# Worked problems: a nanobody against a GAF domain-containing protein

The target is a GAF domain-containing protein from Flavobacteriales.

Target sequence: MSILKSIEKNREKHKKLCDDIRKSKIYFDWVGIYWMNYSNQTLELGVFSGTPTEHVSIPFGKGVCGQVALTGETLEIGNVKEEENYIACSLETQSEIVVPIYKNGKLIGQLDIDSHSKNPFKPEDHIFLENICRSIAESI

Starting nanobody, with each chain numbered sequentially: QVQLVESGGGLVQAGGSLRLSCAASGFTLSSGFSAWYRQAPGKEREWVAAIGFGEDTIKYADSVKGRFTISRDNAKNTVYLQMNSLKPEDTAVYYCYVLDSGRYWGQGTQVTVSA

In silico complex, binder last:
Amino acid sequence: MSILKSIEKNREKHKKLCDDIRKSKIYFDWVGIYWMNYSNQTLELGVFSGTPTEHVSIPFGKGVCGQVALTGETLEIGNVKEEENYIACSLETQSEIVVPIYKNGKLIGQLDIDSHSKNPFKPEDHIFLENICRSIAESI
Amino acid sequence: QVQLVESGGGLVQAGGSLRLSCAASGFTLSSGFSAWYRQAPGKEREWVAAIGFGEDTIKYADSVKGRFTISRDNAKNTVYLQMNSLKPEDTAVYYCYVLDSGRYWGQGTQVTVSA
């Protein structure tokens, strides 16, 4: 089964997962999954929980998500106003963490968490979200 | 303190070549992520090329594939962008970007490609 077909079959499960993540912490204000599109060099928004965003397709290199597409490593920005390469996801966003999703050593997507608080993310949040990203990869 | 100094920009005719350099101090480039971005007048800064952590992982924007080559010289602690077959559309300020313990930008170097 292709990755694209597997993503589609798991949409409801992944949507519920985004909802559950957002409810798990008061400072998780938006949760979404972006999938890598290497043909277009873009991140394409899949499912999400929270206010709809206009950033449904993000070029590689642009914003926090676009930087993770290049580095393949978790990136946390505690205060987005300090980031020169930032895309405003909403007027209320103050911080962001983006965690890569790897399957068989290949970067296939990323989990994106926005917060309305500055510097809200804890070290245990990194571990929690990384474990979730492994589960997402296993489901595909 | 991390410091990045770009050089090698200039004016060149379409079809020509330039080599940009980004010399780093305050950290070792081979252990970090380096990239080139560019910003044309009135446009947002966009990614051009990247060279990744540890073992080389090299990526290019589609607009420059086959024409630009990113490389790193660990002995000189310098990342390069070799730009061949230049087009007027490549005219921009080119910025070096490094991710190590922090996120660092160089001051930029102007590249102008005349028709």

All structures and binding outcomes here are computed predictions; none comes from a laboratory measurement.

## CDR1, CDR2 and CDR3 around target Leu70

Problem. Two mutations are made together: phenylalanine 33 to lysine in CDR1 and tyrosine 97 to glutamate in CDR3. Phe33 packs against target Leu70 and Thr71, while Tyr97 packs on target Gln67 and hydrogen-bonds to it. Predict the consequence for target engagement.

Solution. Probably weaker engagement, by a plain margin. The model does not settle where Lys33 or Glu97 would sit, so no new contacts can be read. One likely factor is that Glu97 adds negative charge near a target surface that already carries several glutamates. The pair was tested together, so the blame cannot be divided. The working design keeps Phe33 and Tyr97.

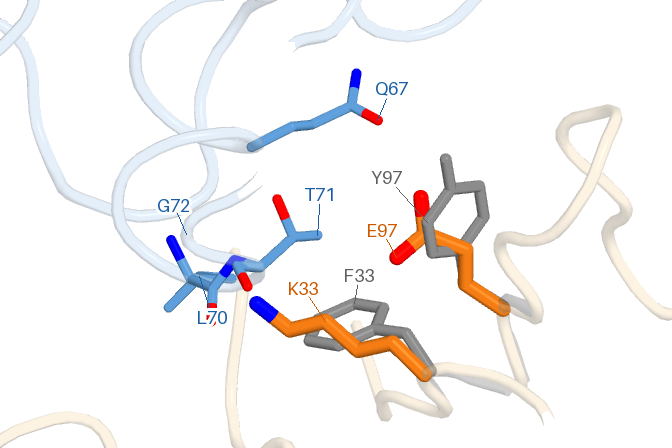
Phenylalanine 33 to lysine and tyrosine 97 to glutamate, laid onto the earlier pose, with the old side chains gray, the new ones orange and target Gln67, Leu70, Thr71 and Gly72 blue. Here and below, any dashes link polar atoms that lie close in one sampled model; the text counts only contacts that most of the models share.

Problem. Tyrosine 97 now becomes asparagine, and arginine 103, also in CDR3, becomes isoleucine. Tyr97 has the Gln67 contacts just described. Arg103 packs on target Ile77 and Glu83 and forms a salt bridge with Glu83. Would this pair disrupt binding to the target?

Solution. No, predicted binding looks undisturbed, at about the same level. The binder is placed differently, however. Asn97 has no lasting contact with the target, while Ile103 packs on target Leu17, Asp20, Ile21 and Phe128, and its backbone hydrogen-bonds to Asp20. Greasy isoleucine probably suits the nonpolar residues in that new location. Because the pose has moved, this result says little about either position in the original one. Neither mutation is carried forward.

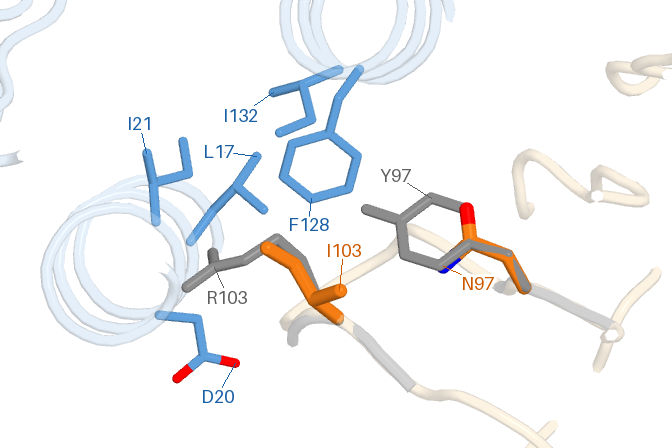
Arginine 103 to isoleucine and tyrosine 97 to asparagine, with the old binder laid onto the new pose and target Leu17, Asp20, Ile21, Phe128 and Ile132 drawn.

Problem. Phenylalanine 33 is changed to tyrosine, and lysine 59 in CDR2 to histidine. Phe33 packs on target Leu70 and Thr71. The Lys59 side chain hydrogen-bonds to the backbone of Leu70 and packs against that residue. Classify the effect on interface affinity: enhancing, neutral or detrimental?

Solution. Detrimental, according to the prediction, and plainly so. Neither new side chain is placed reliably. Histidine is shorter than lysine and usually uncharged, so it may not replace the contact with Leu70. Tyr33 could also contribute to the loss. Both original residues stay in the working design.

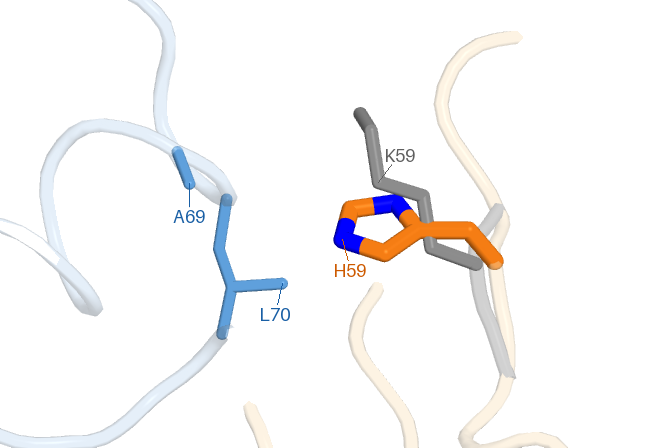
Lysine 59 to histidine, laid onto the earlier pose, with target Ala69 and Leu70 drawn.

## CDR1 and the middle of CDR3

Problem. Serine 34 in CDR1 becomes methionine, and aspartate 100 in CDR3 becomes lysine. Neither original residue holds a steady contact with the target. Up, down or flat: binding after this pair?

Solution. Up, by a plain predicted margin. Met34 and Lys100 make no steady target contact either, so the contacts do not explain the gain. Replacing a negative charge with a positive one may suit the glutamate-rich target surface, but that is only an inference, and Met34 arrived in the same step. Both mutations enter the working design.

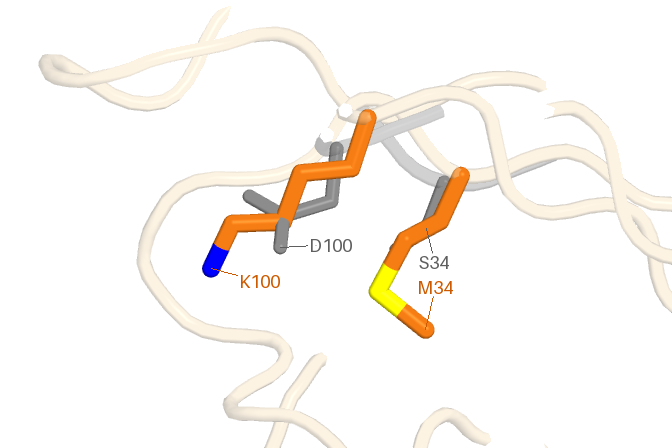
Serine 34 to methionine and aspartate 100 to lysine, where no target residue is close enough to be drawn.

Problem. Leucine 29 in CDR1 is changed to valine, and arginine 103 in CDR3 to proline. Leu29 has no steady target contact. Arg103 packs on target Ile77 and pairs its charge with Glu83. Relative to the working design, is this variant a tighter or a looser binder?

Solution. Looser, with a large predicted drop. The positions of Val29 and Pro103 are both uncertain. Proline has no charge and cannot restore the salt bridge with Glu83, which is a plausible cause. The small change at 29 was not tested separately. The working design retains Leu29 and Arg103.

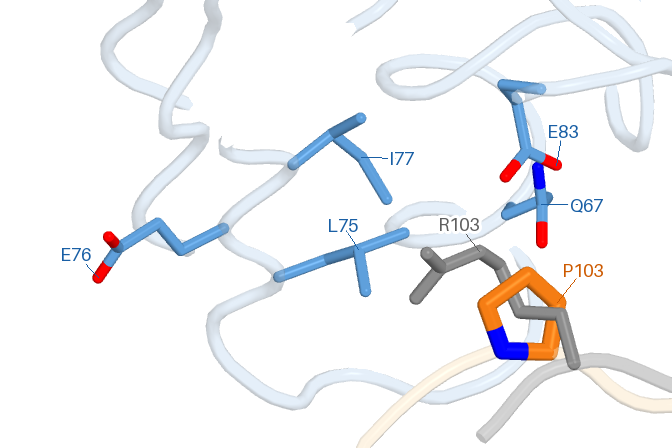
Arginine 103 to proline, with target Gln67, Leu75, Glu76, Ile77 and Glu83 drawn.

## CDR2 and CDR3 beside target Leu70 and Thr71

Problem. Two CDR2 residues change: phenylalanine 53 to isoleucine and lysine 59 to tyrosine. Phe53 packs on target Thr71 and Glu73. Lys59 packs on Leu70 and hydrogen-bonds to its backbone. Does this pair weaken binding?

Solution. Yes, the prediction is that it does, and by a large amount. No dependable placement emerges for Ile53 or Tyr59. Tyrosine can still form hydrogen bonds, but it lacks lysine's long, flexible, charged chain, so it may not fill the same role against Leu70. Ile53 also gives up an aromatic ring, and the two effects remain tangled. Phe53 and Lys59 stay.

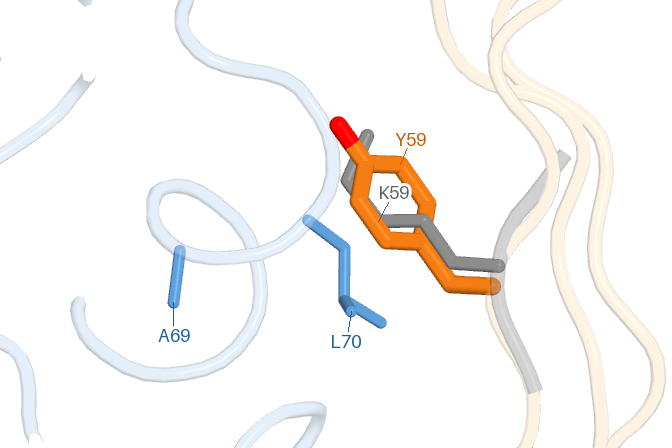
Lysine 59 to tyrosine, with target Ala69 and Leu70 drawn.

Problem. In CDR3, leucine 99 becomes tyrosine and arginine 103 becomes asparagine. Leu99 makes only marginal contact with target Thr71, whereas Arg103 packs on Ile77 and forms a salt bridge with Glu83. Predict the consequence for target engagement.

Solution. Probably much weaker engagement. The model leaves both replacements without a trustworthy position. Asparagine is polar but uncharged, so it cannot form the salt bridge with Glu83, and this may account for part of the loss. The bulkier Tyr99 could matter too. Neither mutation is kept.

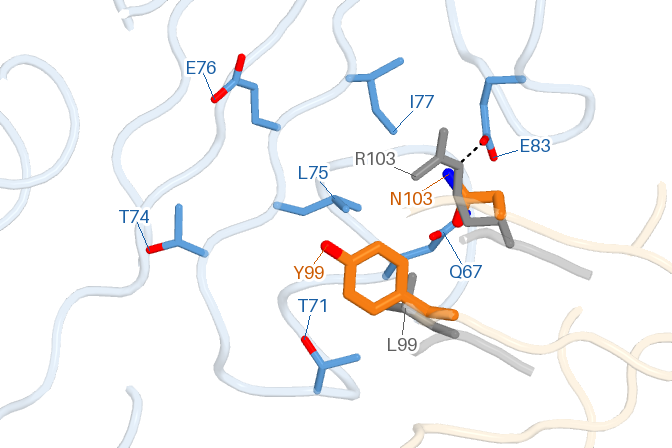
Arginine 103 to asparagine and leucine 99 to tyrosine, with target Gln67, Thr71, Thr74, Leu75, Glu76, Ile77 and Glu83 drawn.

Problem. Lysine 59 becomes proline in CDR2, and leucine 99 becomes alanine in CDR3. Lys59 hydrogen-bonds to the Leu70 backbone and packs on Leu70; Leu99 only grazes Thr71. Would this pair disrupt binding to the target?

Solution. Yes, binding is predicted to be disrupted severely. Where Pro59 and Ala99 end up is unclear. Proline's side chain has no group that can hydrogen-bond, so the contact with the Leu70 backbone would be lost, a likely contributor. Ala99 also removes nonpolar bulk, and its share is unknown. The working design does not change.

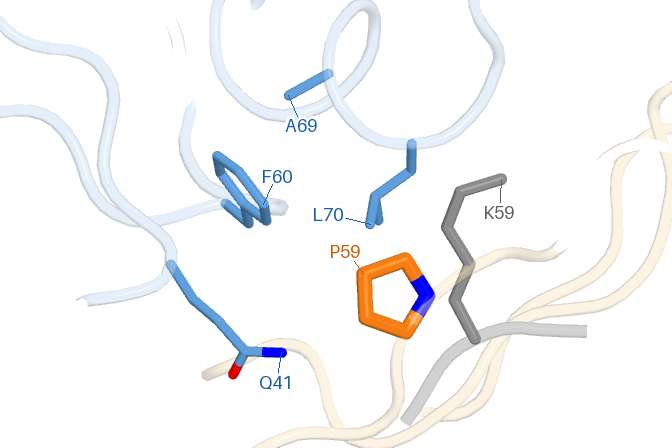
Lysine 59 to proline, laid onto the earlier pose, with target Gln41, Phe60, Ala69 and Leu70 drawn.

## CDR2 and CDR1 near target Thr71 and Glu73

Problem. A single mutation changes phenylalanine 53 in CDR2 to arginine. The phenylalanine packs on target Thr71 and Glu73. Classify the effect on interface affinity: enhancing, neutral or detrimental?

Solution. Enhancing, by a plain predicted margin. Arg53 forms a salt bridge with Glu73, and binder Asp62 gains a hydrogen bond to target Gln41. The simplest inference is that a positive side chain suits Glu73 better than an uncharged aromatic ring. Arg53 joins the working design.

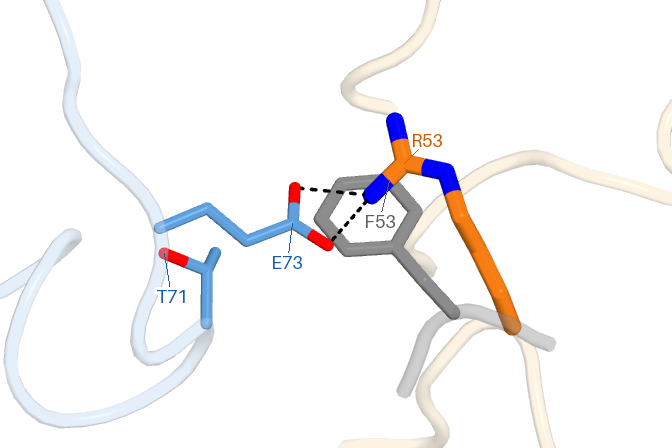
Phenylalanine 53 to arginine, with target Thr71 and Glu73 drawn.

Problem. Phenylalanine 33 in CDR1 becomes aspartate, and serine 101 in CDR3 becomes arginine. Phe33 packs on target Leu70 and Thr71; Ser101 has no steady target contact. Up, down or flat: binding after this pair?

Solution. Up, and the predicted gain is large. Asp33 packs on Thr71 alone, and Arg101 makes no steady contact. Elsewhere, Tyr97 exchanges its hydrogen bond to Gln67 for one to Glu83 and packs on Asn85, while Leu99 now packs on Gln67. Two contacts disappear: Arg45's salt bridge with Glu84 and the hydrogen bond Asp62 gained in the previous step. The rearranged CDR3 contacts may help, but they do not show which mutation matters. Both are carried forward.

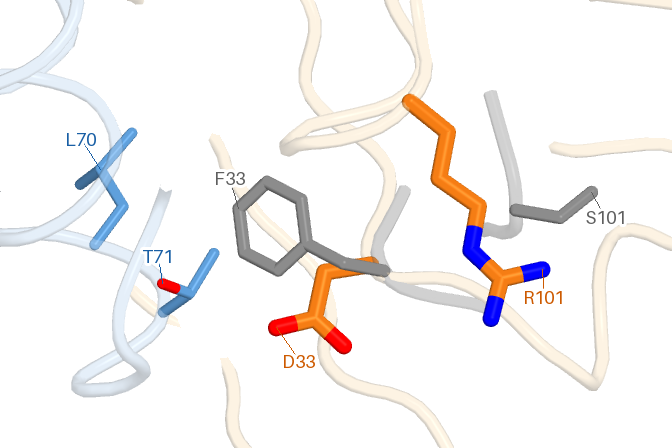
Phenylalanine 33 to aspartate and serine 101 to arginine, with target Leu70 and Thr71 drawn.

## CDR3 along the target's acidic loop

Problem. Alanine 50 in CDR2 becomes valine, and tyrosine 97 in CDR3 becomes arginine. Ala50 barely reaches target Leu70. Tyr97 hydrogen-bonds to Glu83 and to the backbone of Asn85, and packs on Asn85. Relative to the working design, is this variant a tighter or a looser binder?

Solution. Looser, by a large predicted margin. Val50 still only brushes Leu70. Arg97 has just a slight contact with Gln67, and binder Asp33 now lies close to the like-charged Glu73. Losing tyrosine's hydrogen bonds and packing is the likeliest reason; despite its positive charge, Arg97 forms no salt bridge in the model. Ala50 and Tyr97 remain.

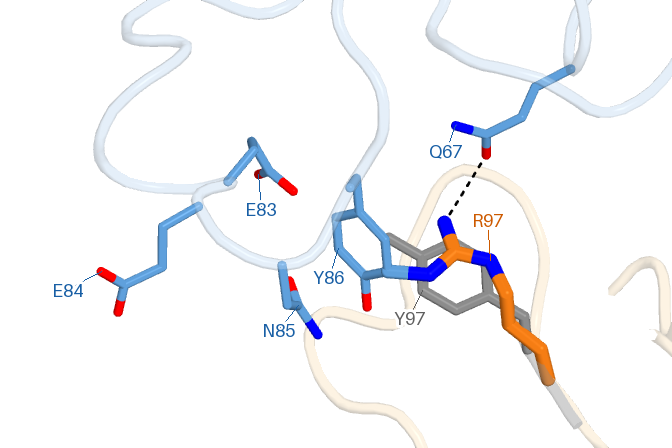
Tyrosine 97 to arginine, with target Gln67, Glu83, Glu84, Asn85 and Tyr86 drawn.

Problem. Tyrosine 104, near the end of CDR3, is changed to phenylalanine. The tyrosine packs on target Glu84. Does this mutation weaken binding?

Solution. No, predicted binding looks essentially unaffected. Phe104 packs on both Glu82 and Glu84. The aromatic ring is preserved, and Tyr104's hydroxyl had no recorded hydrogen bond to lose, which fits the flat result. The working design keeps Tyr104.

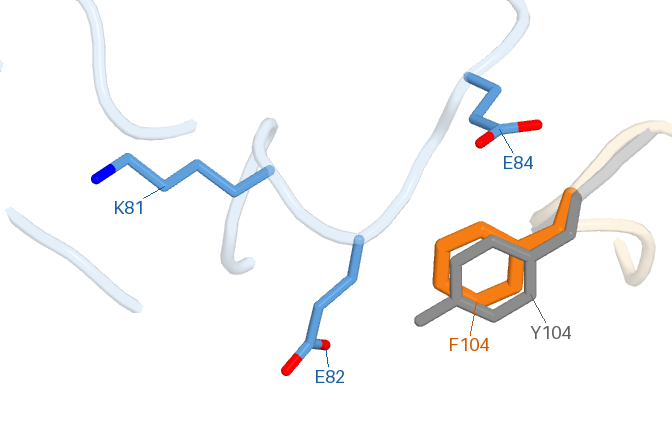
Tyrosine 104 to phenylalanine, with target Lys81, Glu82 and Glu84 drawn.

## CDR1 and CDR3 between the helix and the acidic loop

Problem. Aspartate 33 becomes asparagine, and lysine 100 becomes tyrosine. Asp33 packs on target Thr71. Lys100 is now well engaged: it forms a salt bridge with Glu73, packs on Thr71, Glu73 and Leu75, and hydrogen-bonds through its side chain to the backbone of Thr74 and through its own backbone to Gln67. Predict the consequence for target engagement.

Solution. Probably far weaker engagement. Neither Asn33 nor Tyr100 has a reliable position. Tyrosine lacks the positive charge needed for the salt bridge with Glu73, a probable source of loss. The separate effect of Asn33 is unknown. Asp33 and Lys100 are retained.

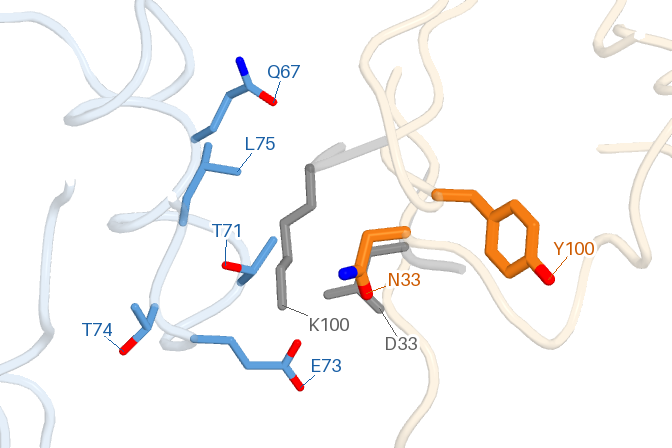
Lysine 100 to tyrosine and aspartate 33 to asparagine, laid onto the earlier pose, with target Gln67, Thr71, Glu73, Thr74 and Leu75 drawn.

Problem. Tyrosine 97 alone becomes phenylalanine. The tyrosine hydrogen-bonds to target Glu83 and to the backbone of Asn85, and packs on Asn85. Would this mutation disrupt binding to the target?

Solution. Yes, a large disruption is predicted. The model gives no firm placement for Phe97. The only chemical group removed is the hydroxyl, so losing its hydrogen bonds is the likely reason; keeping the ring is not enough. Tyr97 stays.

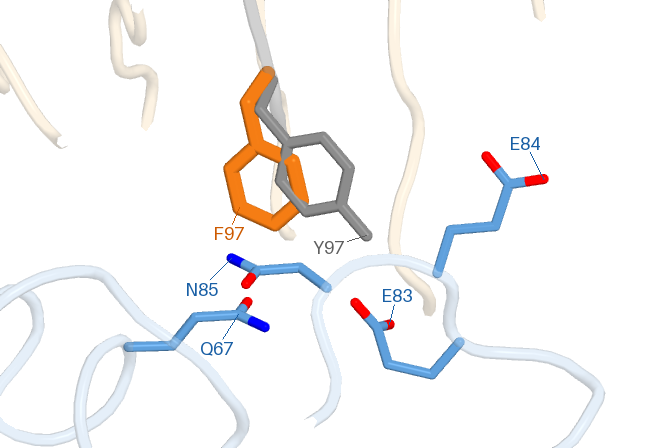
Tyrosine 97 to phenylalanine, laid onto the earlier pose, with target Gln67, Glu83, Glu84 and Asn85 drawn.

Problem. Methionine 34 and lysine 100 both become serine. Met34 has no steady target contact, whereas Lys100 has the broad set of contacts around Glu73 described above. Classify the effect on interface affinity: enhancing, neutral or detrimental?

Solution. Detrimental, with a large predicted loss. Both serines are left without a clear position. Short, uncharged serine cannot replace lysine's salt bridge, which probably contributes. Met34 may matter indirectly, but this pair cannot show it. Neither mutation is accepted.

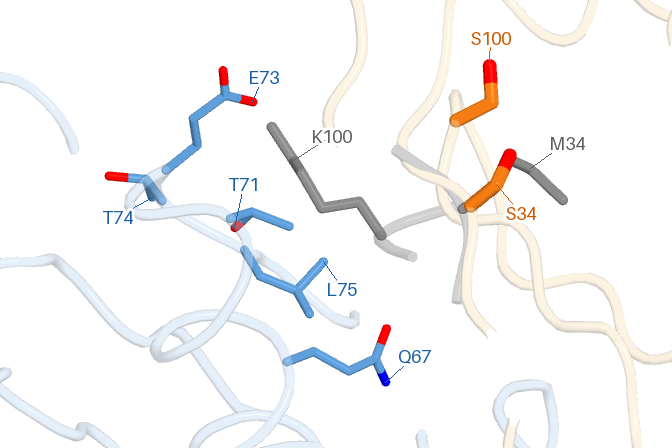
Lysine 100 to serine and methionine 34 to serine, laid onto the earlier pose, with target Gln67, Thr71, Glu73, Thr74 and Leu75 drawn.

## The complete interface

The overall best design is the one reached with aspartate 33 and arginine 101. It also carries methionine 34, arginine 53 and lysine 100, and is predicted to bind far better than the starting nanobody.

Final nanobody sequence: QVQLVESGGGLVQAGGSLRLSCAASGFTLSSGDMAWYRQAPGKEREWVAAIGRGEDTIKYADSVKGRFTISRDNAKNTVYLQMNSLKPEDTAVYYCYVLKRGRYWGQGTQVTVSA

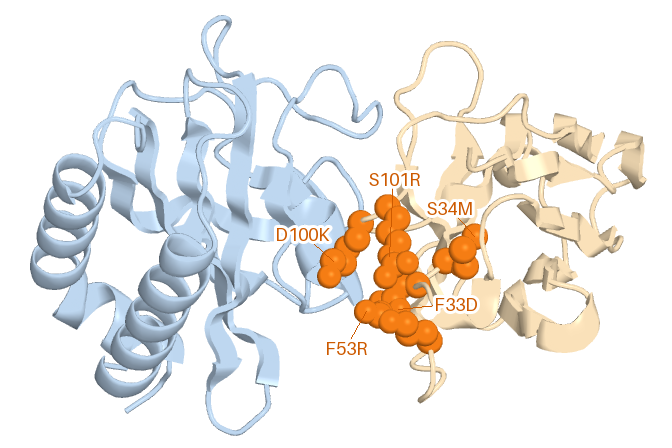
The whole final complex, with the target pale blue, the binder pale orange and the side chains that differ from the start shown as orange spheres.

## What this target wants from a binder

The predictions favor positive side chains facing the target's glutamates. Arg53 gives the clearest case, since it was tested alone and pairs with Glu73. Lys100 pairs with the same glutamate, and both pairs of mutations that removed it fared far worse. Arg103 pairs with Glu82 in the final design. Losing its charge accompanied two large drops, though isoleucine there was tolerated in a different pose.

Position 97 favors tyrosine in the final arrangement, where both the ring and the hydroxyl appear useful. Position 104 seems to need only an aromatic ring. At 59, lysine is favored for reaching the Leu70 backbone; histidine, tyrosine and proline all accompanied losses, though always alongside another mutation.

Position 33 is less certain. Aspartate arrived with a large gain, but Arg101 came with it. Framework residues also contribute in the final model: Tyr37 contacts Gly61 and Asn85, Glu44 pairs with Lys62, and Trp47 packs on Phe60, Gly61 and Leu70. None of these three was varied, so preserving them is a cautious choice rather than a tested rule.

The predictions advise against removing positive charge near Glu73, trading away the hydroxyl at 97, or replacing Lys59 with a side chain that cannot make the same contact.